# Fitting a nanobody to an acidic face of an OB-fold protein

A surface crowded with carboxylates poses an awkward chemical problem. Acidic side chains are comfortable in water, and a binder that covers them has to replace the interactions they lose. Here that surface belonged to a bacterial OB-fold domain-containing protein from Comamonadaceae, with glutamate-rich strands flanked by loops. All structures and outcomes below were predicted by a model, and none was tested experimentally.

Target sequence: MLAGGTAFANPAHAPAAAAAPGGYAGPSSVPVSTVRQLLDSGRDDQQVRLQGRIVSHDGGKHYTFADDSGRIPVEIKARHFPPGRTVGAEQRVELHGEFEKGRHKTEVEVERLVVLN

Starting nanobody: QVQLQESGGGLVQPGGSLRLSCAASGSLGSDYKIGWYRQTPGNQRELVATIASNGAIKYADSLKGRFTISRENAENTVYLQMNSLKPEDTAIYYCKYRETTRDDRIIRYWGQGTQVTVSS

Residues are numbered sequentially along each chain, without an antibody numbering scheme. Every swap was made in the nanobody, and each step was built on and compared with the incumbent, the best design up to then.

Step 1. The swap p.Lys96Gly removed a CDR3 side chain that formed salt bridges with target Glu98, Glu100 and Glu109. The variant ranked far lower, and the model could not place it reliably. Glycine probably left this acidic cluster short of a countercharge, and may also have loosened the base of the loop.

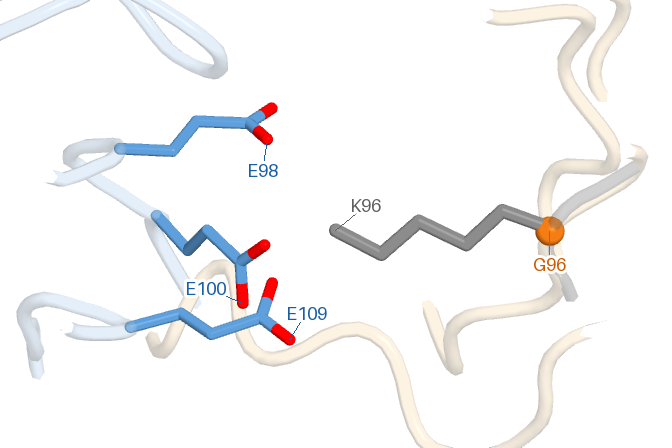
The p.Lys96Gly variant overlaid on the earlier pose near target Glu98, Glu100 and Glu109, with the old side chain gray, the new one orange and target residues blue. Each close-up shows one of several predicted models, with close polar atoms joined by dashes; the description keeps to bonds found in a majority of the models.

Step 2. At the same lysine, p.Lys96Arg was paired with p.Asp104Thr, which replaced a CDR3 aspartate hydrogen-bonded to the backbone of target Arg103, His104 and Lys105. The calculation strongly disfavored the pair. No trustworthy pose emerged, and the effects of the two swaps could not be separated.

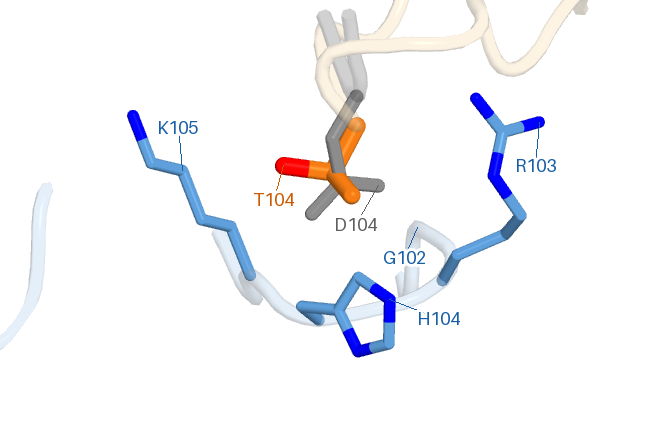
The p.Asp104Thr swap overlaid on the earlier pose, beside target Arg103, His104 and Lys105.

Step 3. In CDR3, p.Arg98Tyr replaced an arginine that bridged to target Asp44 and Asp45, lay against Glu100 and hydrogen-bonded to the Lys101 backbone. This design was expected to be a much weaker binder. Its placement was uncertain, plausibly because a neutral ring could not balance those acids.

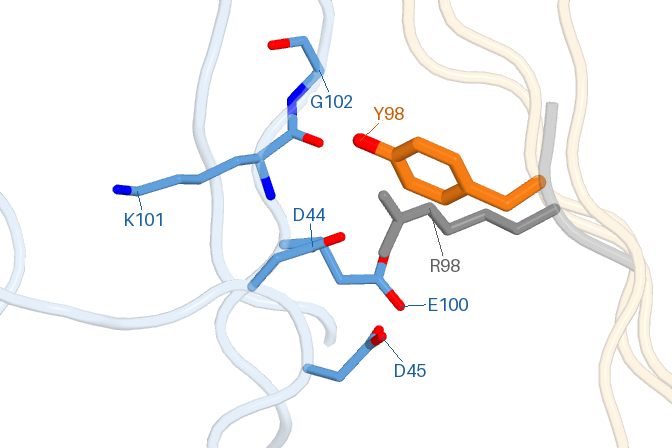
Position 98 with p.Arg98Tyr, among target Asp44, Asp45, Glu100 and Lys101.

Step 4. With p.Asp104Glu, the aspartate holding the target's Arg103–Lys105 loop grew by one methylene. By the model, the variant was far less likely to bind. It had no dependable pose despite keeping its charge, suggesting that the carboxylate's reach mattered.

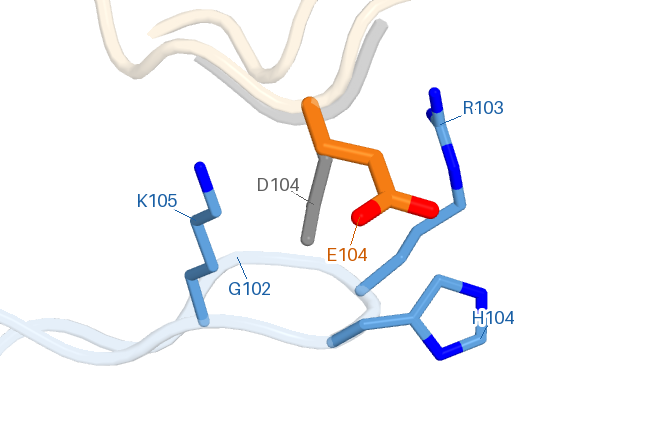
The p.Asp104Glu variant overlaid on the earlier pose near target Arg103, His104 and Lys105.

Step 5. Two CDR3 arginines changed together: p.Arg98Lys beside target Asp44 and Asp45, and p.Arg108Lys at a residue salt-bridged to target Glu75, Glu100, Glu107 and Glu109. The pair ranked lower. In a shifted pose, nanobody Lys98 bridged to Asp44, Asp45 and Glu100 but lacked the hydrogen bond to the target backbone, while nanobody Lys108 retained bridges only to Glu75 and Glu107. Lysine's compact charged tip may have spanned these sites less well.

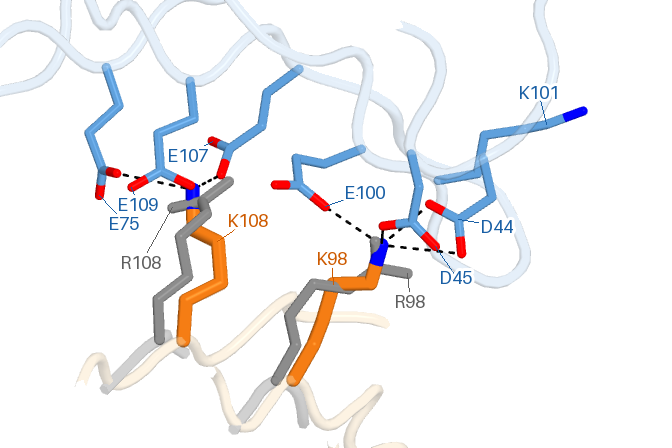
The p.Arg98Lys and p.Arg108Lys swaps with target Asp44, Asp45, Glu75, Glu100, Glu107 and Glu109.

Step 6. Next, p.Arg98His put an imidazole where arginine had reached target Asp44 and Asp45. It was heavily disfavored by the calculation, which found no convincing pose. Histidine is shorter and mostly uncharged at neutral pH, so it probably could not sustain those salt bridges.

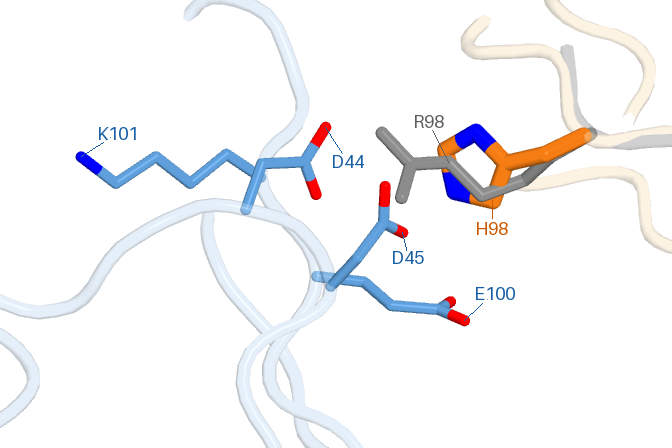
The p.Arg98His variant overlaid on the earlier pose by target Asp44, Asp45, Glu100 and Lys101.

Step 7. On its own, p.Arg108Lys altered the side chain bridging target Glu75, Glu100, Glu107 and Glu109. A much weaker binder was expected, and its orientation was unresolved. Losing the flat guanidinium group may have mattered, though the contacts did not explain why this swap fared worse alone than in step 5.

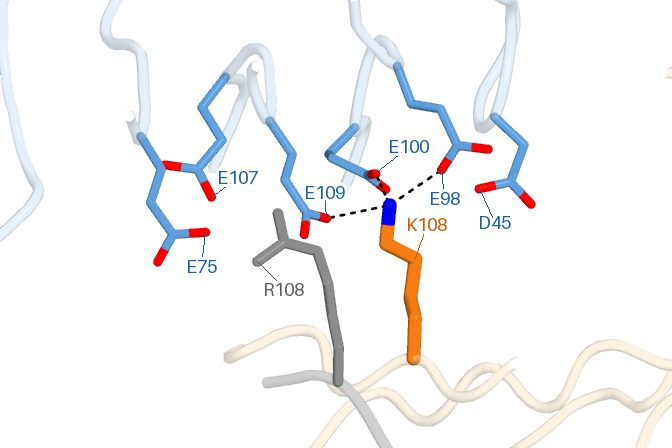
Position 108 with p.Arg108Lys, near target Glu75, Glu100, Glu107 and Glu109.

Step 8. In CDR2, p.Ala52Tyr enlarged a residue with no consistent target contact, while p.Lys58Arg replaced a lysine that bridged to target Asp45 and bonded to the Asp44 backbone. The pair ranked higher and became the incumbent. Nanobody Tyr52 hydrogen-bonded to target Asp44, and nanobody Arg58 kept the backbone bond but lost the bridge and sat near the like-charged target Arg43. As the pose shifted, framework Tyr37 moved from target Glu98 to Asp45. The added tyrosine bond may have helped, but neither swap was tested alone.

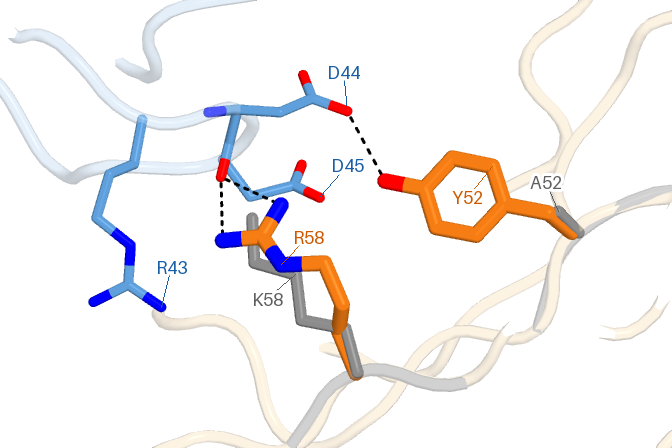
The p.Ala52Tyr and p.Lys58Arg swaps near target Arg43, Asp44 and Asp45, with the old binder overlaid on the new pose.

Step 9. The CDR3 swap p.Ile106Met replaced a branched residue resting on target Glu107. The result was more likely to bind, by the model, and was carried forward. Methionine lay against target Glu100 and Lys101, and a shift in pose gave nanobody Lys33 a salt bridge to Glu100. A slender, flexible chain probably settled more easily along the nonpolar parts of these residues.

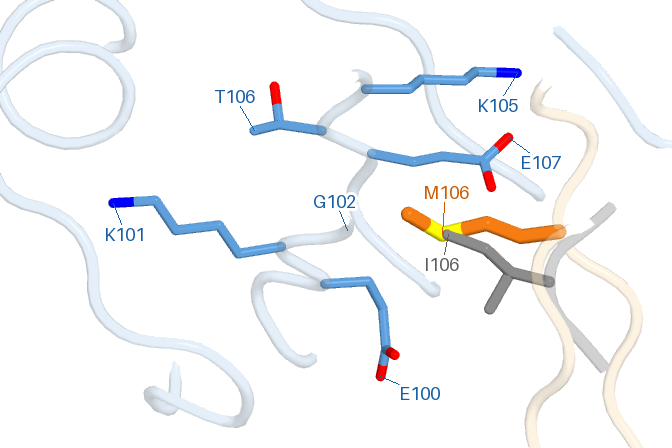
Position 106 with p.Ile106Met, beside target Glu100, Lys101 and Glu107.

Step 10. Here p.Met106Lys changed that methionine on target Glu100 and Lys101, and p.Arg98Tyr replaced the arginine now bridging target Asp44 and Glu100. The design ranked far below the incumbent. It adopted a different pose, with nanobody Lys106 bridging to target Glu75 and Glu107, and nanobody Tyr98 touching Glu100 and bonding to Glu109. Given step 3, the tyrosine might have sufficed to cause the drop, leaving the lysine's effect unknown.

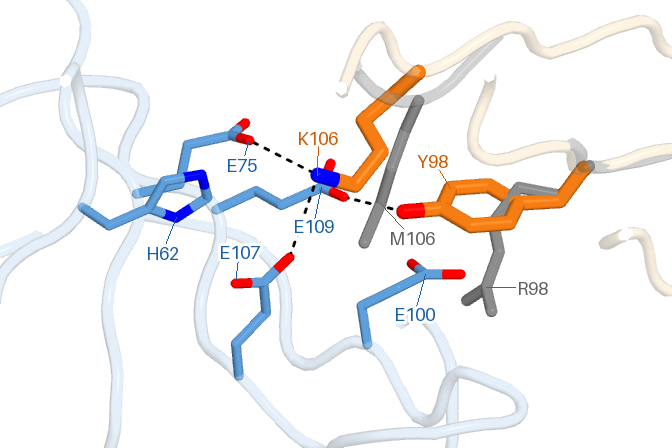
The p.Arg98Tyr and p.Met106Lys swaps near target Glu75, Glu100, Glu107 and Glu109, with the old binder overlaid on the new pose.

Step 11. The single swap p.Lys96Arg changed the lysine then paired with target Glu100 and Glu109. The calculation disfavored it by a wide margin. Arginine kept those bridges and added target Asp45 and Glu98, but the pose moved, breaking the links from nanobody Arg45 to target Glu98 and from nanobody Tyr52 to target Asp44. The site seemed to need lysine's size as well as its charge.

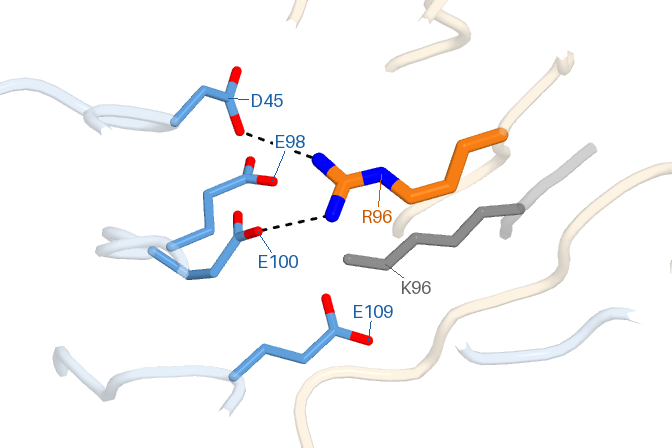
Position 96 with p.Lys96Arg, among target Asp45, Glu98, Glu100 and Glu109.

Step 12. On the newer incumbent, p.Asp104Glu lengthened an aspartate nestled against target His104 and Lys105. The variant was expected to be a far weaker binder. Glutamate traded that packing for a backbone hydrogen bond with Lys105, and the shift cost nanobody Lys33 its bridge to target Glu100. As in step 4, the longer chain apparently suited this loop poorly.

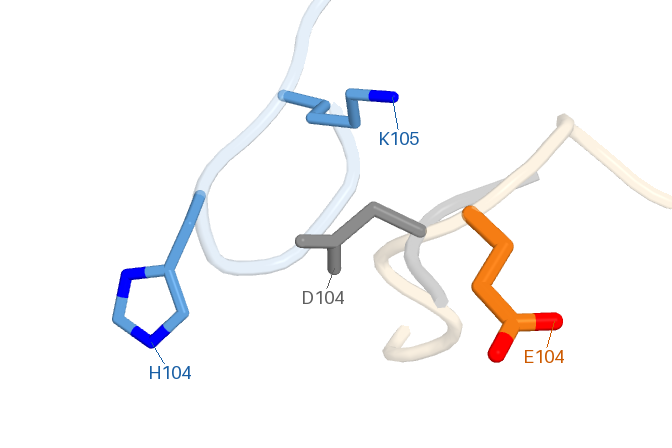
Position 104 with p.Asp104Glu, beside target His104 and Lys105.

Step 13. With p.Arg108Tyr, a neutral ring replaced the arginine bridging target Glu75, Glu107 and Glu109. The calculation favored it, making it the incumbent. Tyrosine lay across all of these and Glu100, and hydrogen-bonded to Glu107. In the adjusted pose, nanobody Gln39 bonded to target Glu111 and nanobody Lys96 bridged to target Asp45. Since lysine had fared poorly here, a flat group able to donate a hydrogen bond seemed more useful than charge alone.

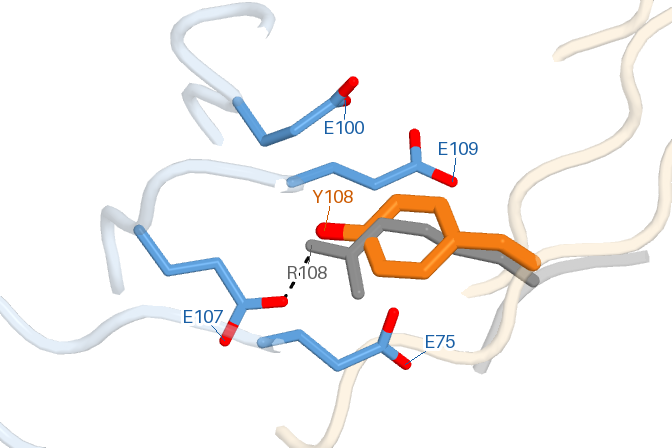
Position 108 with p.Arg108Tyr, against target Glu75, Glu100, Glu107 and Glu109.

Step 14. The swap p.Tyr108Met removed that ring from the target's glutamates, while p.Arg58Leu replaced the arginine near target Arg43 that bonded to the Asp44 backbone. Binding became much less likely, by the model. Methionine reached only target Glu100 and Glu109, leucine merely grazed target Asp44 and Asp45, and the pose shifted. Either lost hydrogen bond could have outweighed any relief from charge repulsion.

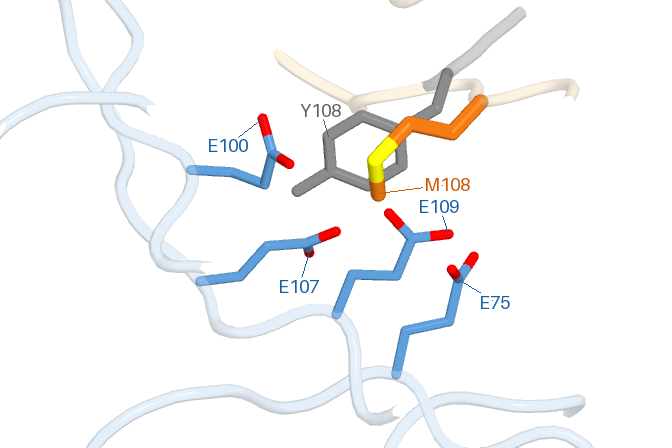
Position 108 with p.Tyr108Met, near target Glu75, Glu100, Glu107 and Glu109.

Step 15. Next came p.Met106Trp, at a methionine then lying on target Glu100 and Glu107. This variant ranked lower. Tryptophan spread further, onto target Lys101, Gly102, Lys105 and Thr106, but nanobody Asp104 lost its packing against target His104. The bulky ring may have disturbed the fit between the two loops.

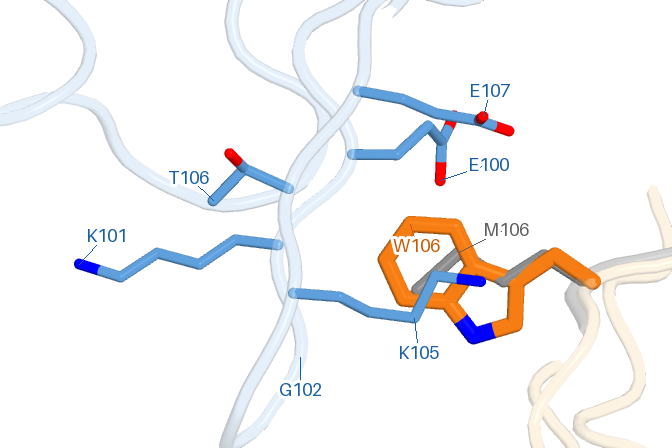
The p.Met106Trp swap along target Glu100, Lys101, Gly102, Lys105, Thr106 and Glu107, with the old binder overlaid on the new pose.

Step 16. The swap p.Arg98Asn shortened the side chain bridging target Asp44 and Glu100. The expectation was a much weaker binder. Asparagine managed only a hydrogen bond to Glu100, and the shifted framework lost its bonds to target Glu111 and the Val48 backbone. Like the other variants here, this pointed to a need for a long, positive side chain.

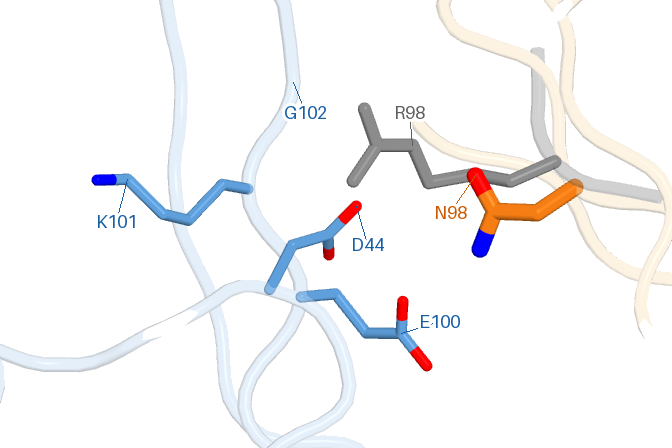
Position 98 with p.Arg98Asn, near target Asp44, Glu100 and Lys101.

The best design was the incumbent from step 13, carrying p.Ala52Tyr, p.Lys58Arg, p.Ile106Met and p.Arg108Tyr. It ranked far higher than the starting nanobody, and its interface was predicted with confidence.

Final nanobody: QVQLQESGGGLVQPGGSLRLSCAASGSLGSDYKIGWYRQTPGNQRELVATIYSNGAIRYADSLKGRFTISRENAENTVYLQMNSLKPEDTAIYYCKYRETTRDDRMIYYWGQGTQVTVSS

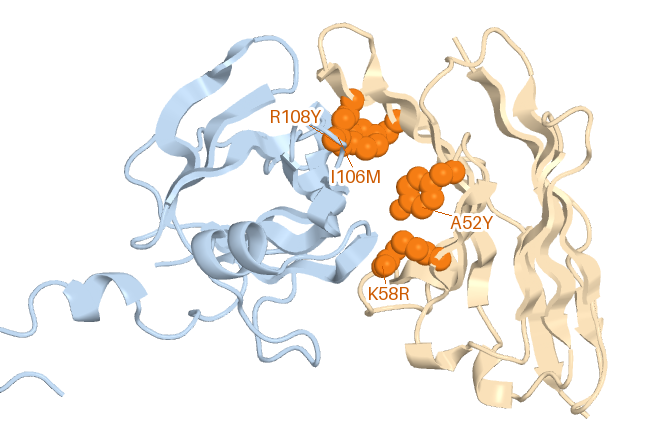
The whole final complex, with the target pale blue, the nanobody pale orange and the side chains changed from the start as orange spheres.

The predictions favored a binder that met the target's central acids with well-sized positive residues: Lys96 facing target Asp45, Glu100 and Glu109, and Arg98 facing target Asp44 and Glu100. Nearby, they preferred neutral packing, with a flexible Met106 and a flat, hydrogen-bonding Tyr108 over the glutamates. A short Asp104 suited the loop around target His104, and Tyr52 with Arg58 was favored as a pair beside target Asp44. Nanobody Lys33 and framework Tyr37, Gln39, Gln44, Arg45 and Trp110 also contributed contacts, but were never varied.

The calculations argued against neutral residues at nanobody positions 96 and 98, and against tryptophan at 106. They also disfavored the seemingly conservative choices of arginine at 96, glutamate at 104 and lysine at 108. On this surface, predicted gains appeared to depend on the length and shape of each side chain, and extra contacts alone were a poor guide.